Interviewer: The target is the phosphatase NudJ from Gammaproteobacteria, with this sequence: MTFCPHNTVAVVVEQPAELKTPGDITQRFLIVEEISDGRQVFNQPAGHLEKGETLLQAALRETLEETAWQISLTGCLGQYQYTSPDNGECYLRTCFVGRALSHDPALKLDADIVQTHWLSQQELQQRQAELRSPLVMQVINDYLQGRVYPLNSVQHID

The starting design is a minibinder: MTEKERLRRKAVLALLTLLQLEVSGRSTPKSEAAKQAVLRWFRDNGFADISEASYQRAIERLR

Designer: All structures and binding effects here are computed rather than measured, so they may be mistaken.

Interviewer: What happens with Q20N, in the binder's first helix?

Designer: It comes out far behind the starting design, our reference, in the prediction. Q20 hydrogen-bonds to the target's S72 and the backbone of L73, and also rests against L73. Asparagine keeps those hydrogen bonds but lies against L60 and S72 instead. The amide is just one carbon closer to the backbone, so reach and the fit against L73 may matter.

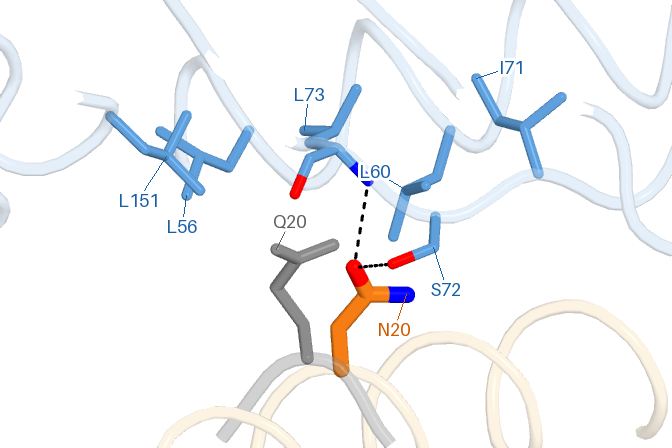
Q20N near the target's L60, S72 and L73, with the old side chain gray, the new one orange and target residues blue. Here and below, any dashes link polar atoms that lie close in one sampled model; the text counts only contacts that most of the models share.

Interviewer: And R9N, earlier in the same helix?

Designer: By the model, this variant is less likely to bind. The binder's R9 lies along the target's L64 and E65, whereas asparagine only grazes L64 and L107. It is probably too short to cover that surface, and it has no charge to complement E65.

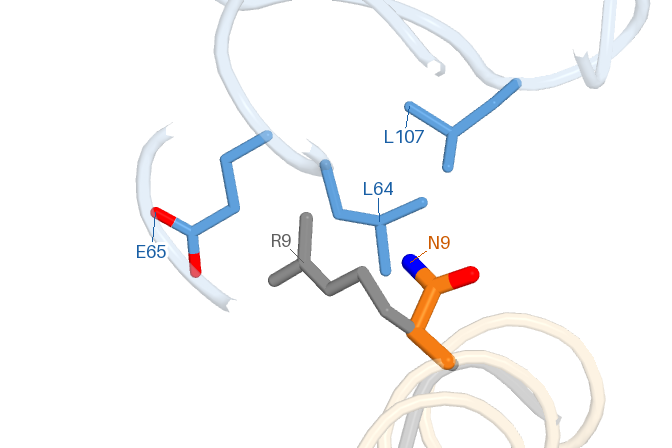
R9N with the target's L64, E65 and L107.

Interviewer: What does Q20K do?

Designer: The prediction puts it far behind. No reliable bound arrangement emerges, so there are no new contacts to read. Lysine can donate hydrogen bonds but cannot accept them, and its charge may be poorly accommodated where glutamine's neutral amide meets the target's S72 and L73.

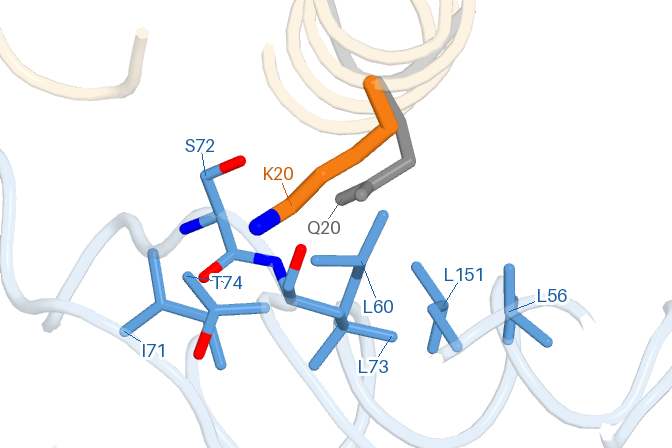
Q20K laid onto the reference's pose, near the target's S72, L73 and T74.

Interviewer: How about Q20M?

Designer: It is much less likely to bind, by the model, which again cannot place the binder with confidence. Methionine is about as long as glutamine but lacks the amide that bonds to the target's S72 and L73. Taken together, the substitutions here suggest that the site needs both glutamine's length and its polar end.

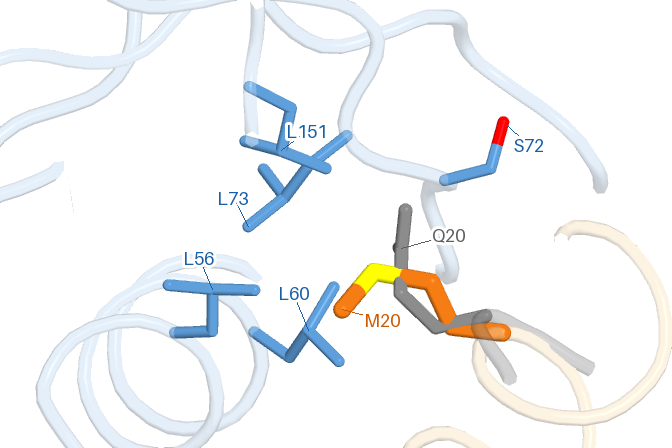
Q20M with the target's L60, S72 and L73.

Interviewer: What about an aromatic ring at position 9, with R9Y?

Designer: That variant falls far behind in the prediction. Tyrosine sits against the target's L64 and L107, but arginine's contact with E65 is gone. As with asparagine, I infer that leaving that glutamate without a positive neighbor is costly.

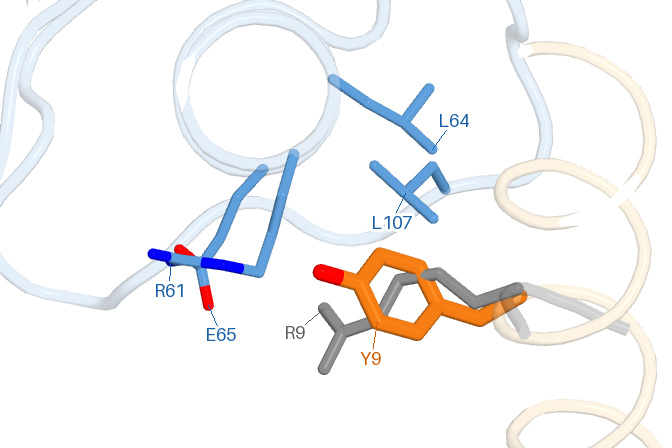
R9Y among the target's R61, L64, E65 and L107.

Interviewer: How does V12R fare, also in the first helix?

Designer: By the model it is far less likely to bind, and its placement is uncertain. The binder's V12 nestles against the target's L64 and Q70. A long, charged side chain probably cannot fit the space that a compact, nonpolar one fills.

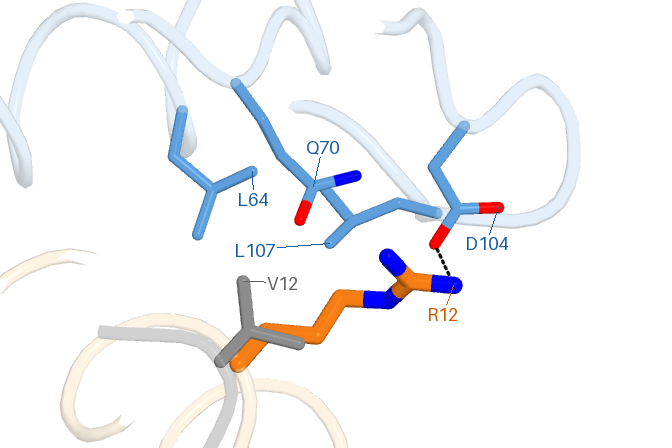
V12R with the target's L64, Q70, D104 and L107.

Interviewer: And L7I?

Designer: It comes out about level in the prediction, and the reference stays. At this position in the first helix, neither leucine nor isoleucine makes lasting contact with the target, so exchanging these similar side chains plausibly leaves the interface alone.

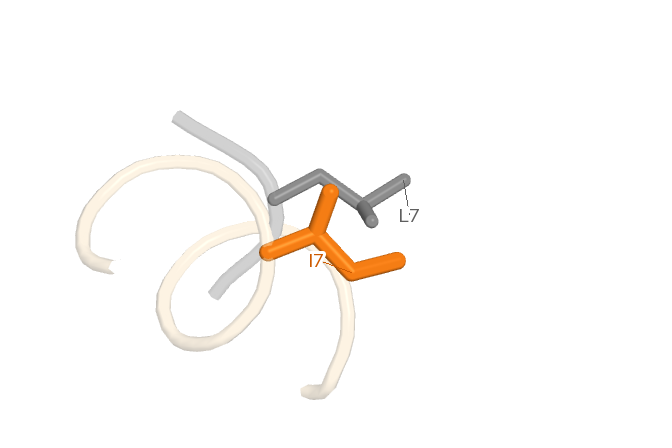
L7I, with no target residue close enough to be drawn.

Interviewer: What happens with R9K?

Designer: This variant comes out ahead in the prediction and becomes the reference. Arginine lies along the target's L64 and E65 without forming a salt bridge. Lysine does form one with E65, and its hydrocarbon stem rests on L107. The charge is the same, so the gain seems to come from where lysine can put it.

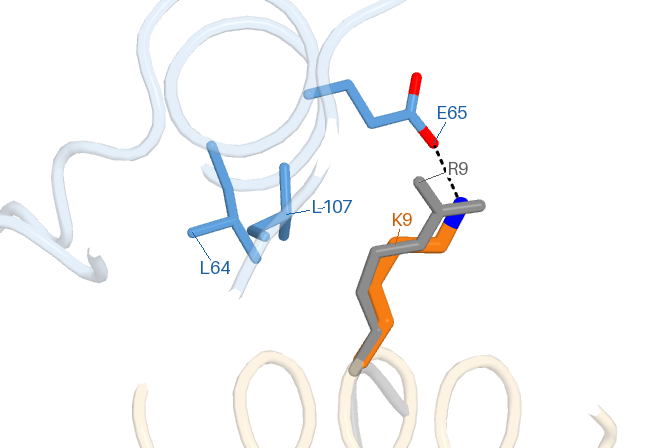
R9K with the target's L64, E65 and L107.

Interviewer: With K9 in place, what does L13Q do?

Designer: It makes the design much less likely to bind, by the model, and no dependable pose is found. L13, in the binder's first helix, presses against R61 and L64 on a target helix. Leucine suits L64 and the hydrocarbon part of an arginine, while a polar amide would probably shed water there with little in return.

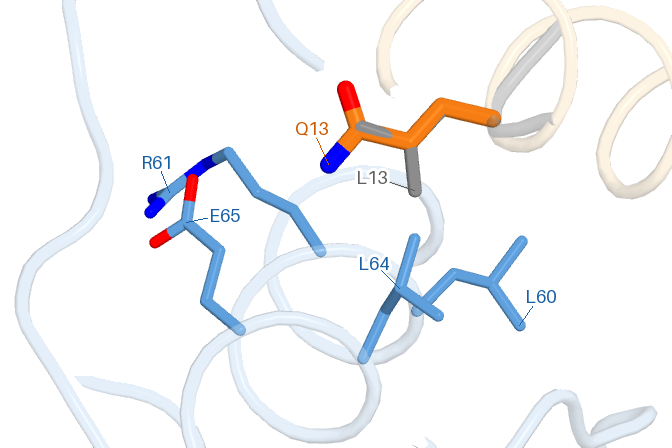
L13Q laid onto the reference's pose, beside the target's L60, R61, L64 and E65.

Interviewer: What about L62E, in the binder's third helix?

Designer: It lands far behind in the prediction. L62 rests on the target's S72, R99 and L101. Glutamate gives up L101 but gains a hydrogen bond to S72 and a salt bridge with R99. Meanwhile, the binder's Q20 loses its hydrogen bond to S72, and the binder's R61 loses its hydrogen bonds to R99 and L101. The new pairing may cost more in disturbed neighbors than it supplies.

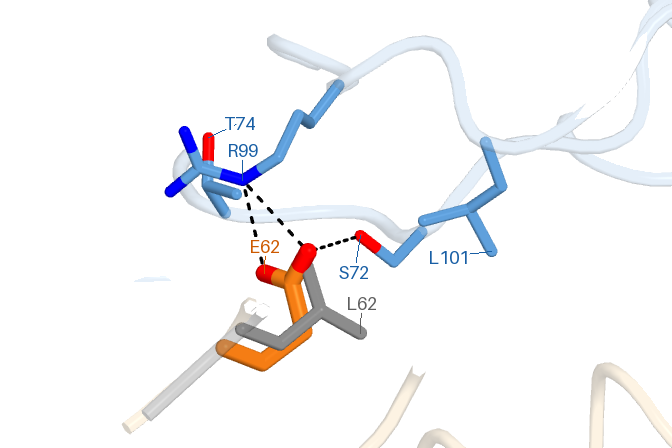
L62E with the target's S72, T74, R99 and L101.

Interviewer: And L62A?

Designer: The prediction puts it far ahead, so it joins K9 in the new reference. Alanine gives up leucine's side-chain contacts, but its backbone hydrogen-bonds to the target's R99. The binder's L19 now reaches the target's L101, and the binder's R61 no longer sits close to the like charge of R99. A small side chain may let this region settle in a way that leucine and glutamate do not. Q20 loses its hydrogen bond to S72 here too, so that bond appears dispensable.

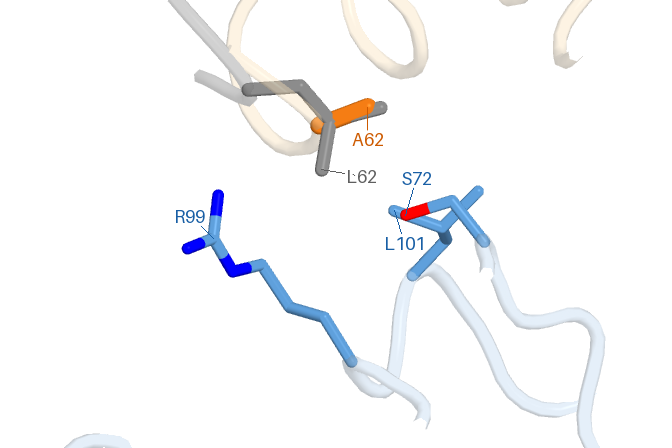
L62A with the target's S72, R99 and L101.

Interviewer: How does I50V, in a binder loop, compare with that reference?

Designer: By the model it is about equally likely to bind, and it isn't carried forward. Isoleucine only brushes the target's Q70, and the smaller valine has no consistent contact. That light touch seems to contribute little.

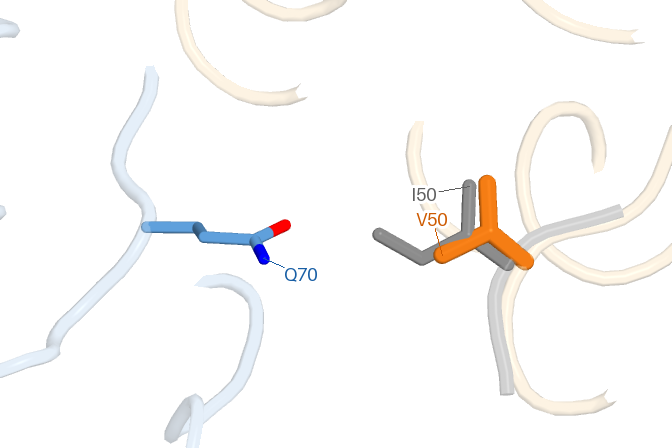
I50V near the target's Q70.

Interviewer: What does R8M do in the first helix?

Designer: The variant drops far behind in the prediction, with no trustworthy placement. The binder's R8 forms a salt bridge with D104 in a target loop, which neutral methionine cannot do. The binder's D49 is also near D104, so the arginine may additionally ease the repulsion between those acids.

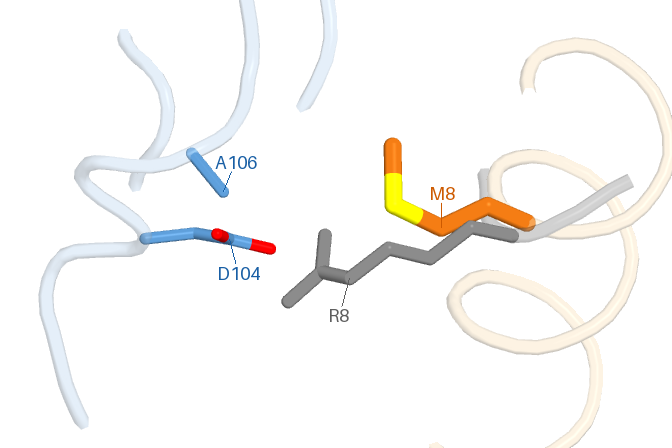
R8M laid onto the reference's pose, near the target's D104 and A106.

Interviewer: And L13K?

Designer: It is far less likely to bind, by the model, and the pose is again unresolved. Lysine would bring a positive charge up to the target's R61, where leucine makes nonpolar contact with that residue and L64. Since neutral glutamine also does poorly, the shared problem is probably the loss of leucine's hydrophobic fit.

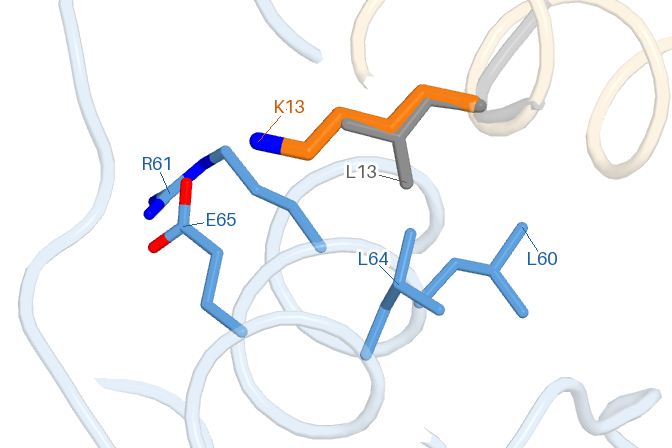
L13K laid onto the reference's pose, beside the target's L60, R61, L64 and E65.

Interviewer: What happens one helical turn along, with L16S?

Designer: That comes out behind in the prediction. The binder's L16 leans on the target's Q70, and serine hydrogen-bonds to it instead. The binder's A62 gains contact with the target's L101, but V12 loses touch with Q70. The hydrogen bond apparently does not repay the lost nonpolar bulk.

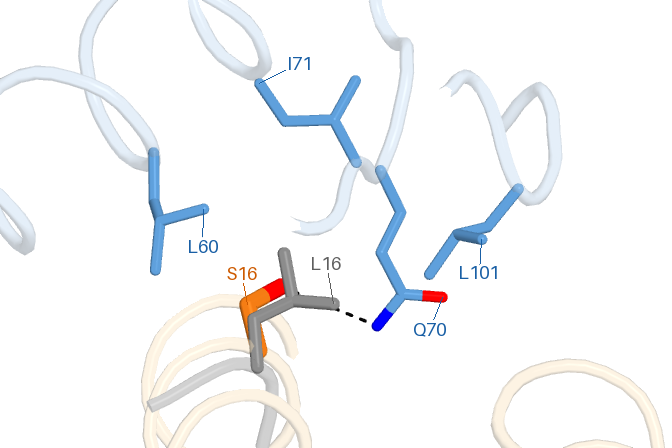
L16S with the target's L60, Q70, I71 and L101.

Interviewer: How about E5Q, near the start of that helix?

Designer: The prediction is essentially a tie, and the reference keeps E5. Glutamate makes only marginal contact with the target's K108, and glutamine has no persistent partner. Although E5 and K108 have opposite charges, their attraction seems to add little at this edge of the interface.

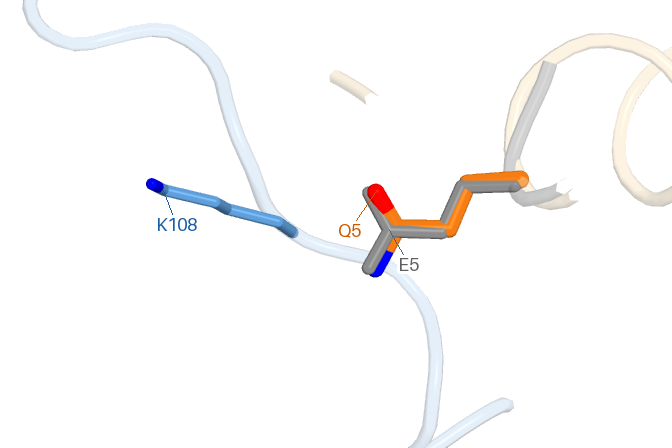
E5Q near the target's K108.

Interviewer: What does K9Y do in the current reference?

Designer: By the model, it leaves the design less likely to bind. Tyrosine again lies against the target's L64 and L107, while lysine's salt bridge with E65 disappears. This agrees with the earlier variants in suggesting that nonpolar contact cannot replace a well-placed positive charge here.

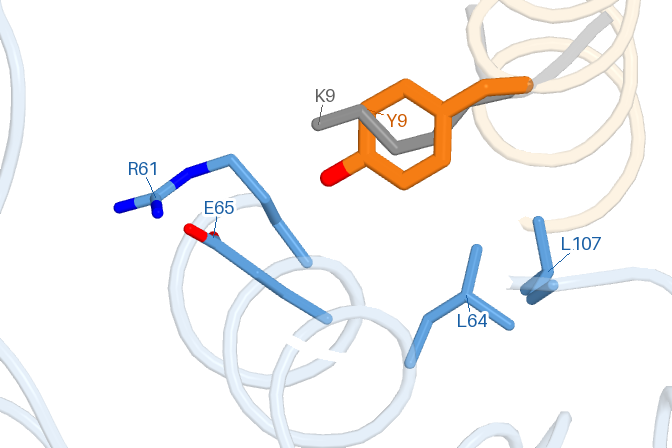
K9Y among the target's R61, L64, E65 and L107.

Interviewer: And L16K?

Designer: It comes out far behind in the prediction, without a convincing bound arrangement. In place of leucine's contact with the target's Q70, lysine would put a charge into largely nonpolar surroundings. Together with serine, that points to a preference for a hydrophobic side chain.

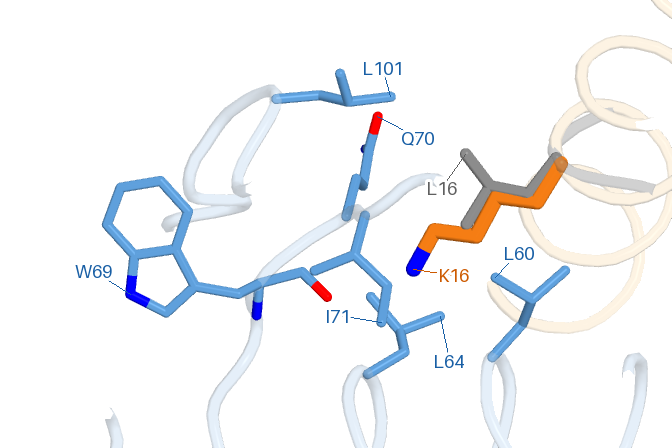
L16K laid onto the reference's pose, near the target's L60, L64, Q70 and L101.

Interviewer: What about I50F, back in the loop?

Designer: The model makes it much less likely to bind. Phenylalanine presses on the target's Q70, which isoleucine merely skims, and the binder shifts. Its L13 gains contact with the target's Q57, and its L16 with L60 and L64. However, R8 loses its salt bridge with D104, and K9 loses both its salt bridge with E65 and its contact with L107. Since valine is tolerated, the ring's bulk probably pushes the binder off those charged partners.

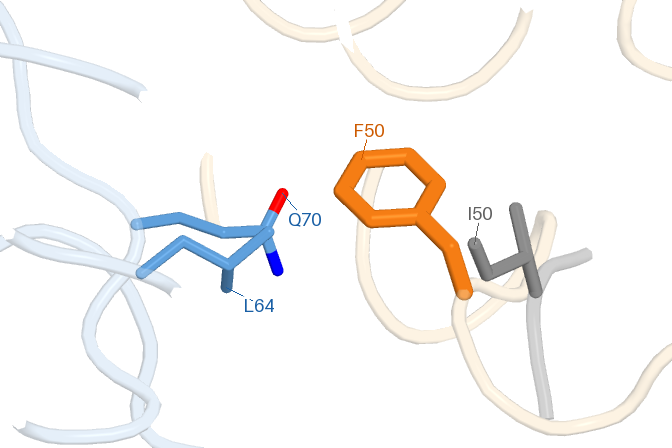
I50F near the target's L64 and Q70, with the old binder laid onto the new pose.

Interviewer: Which design is the best overall?

Designer: R9K/L62A, which is far ahead of the starting design in the prediction and has a confidently modelled interface. Its sequence is: MTEKERLRKKAVLALLTLLQLEVSGRSTPKSEAAKQAVLRWFRDNGFADISEASYQRAIERAR

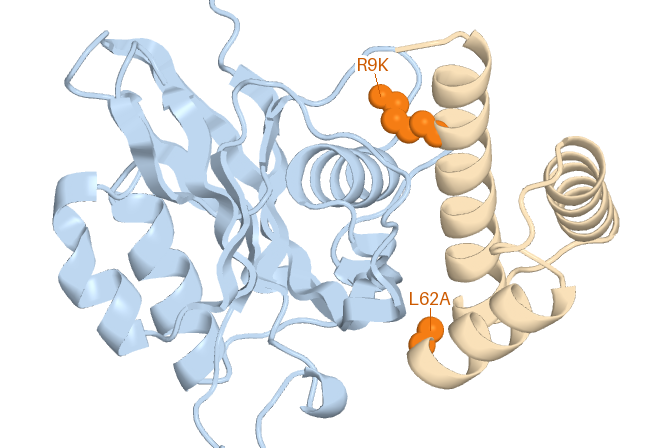
The final complex, with the target pale blue, the binder pale orange and the side chains that differ from the start as orange spheres.

Interviewer: So what does this target want from a binder?

Designer: The predictions favor a first helix that carries positive charges, then a nonpolar stretch, then an amide. R8 pairs with the target's D104, and position 9 does best as lysine, pairing with E65. The binder's V12, L13 and L16 cover the target's R61, L64 and Q70, while L19 touches L101. Position 20 favors glutamine, which reaches the backbone of the target's L73.

At the other end of the binder, the predictions favor a small residue at 62, where the backbone of residues 61 to 63 hydrogen-bonds to the target's R99. The binder's R61 also forms a salt bridge with the target's E18, though no variant tests its importance.

The conservative substitutions at binder positions 5, 7 and 50 make little difference. The predictions argue against removing the charge at 8 or 9, putting arginine at 12 or polar side chains at 13 or 16, and replacing Q20. They also disfavor glutamate at 62 and a bulky ring at 50, whose new contacts come at the expense of existing ones.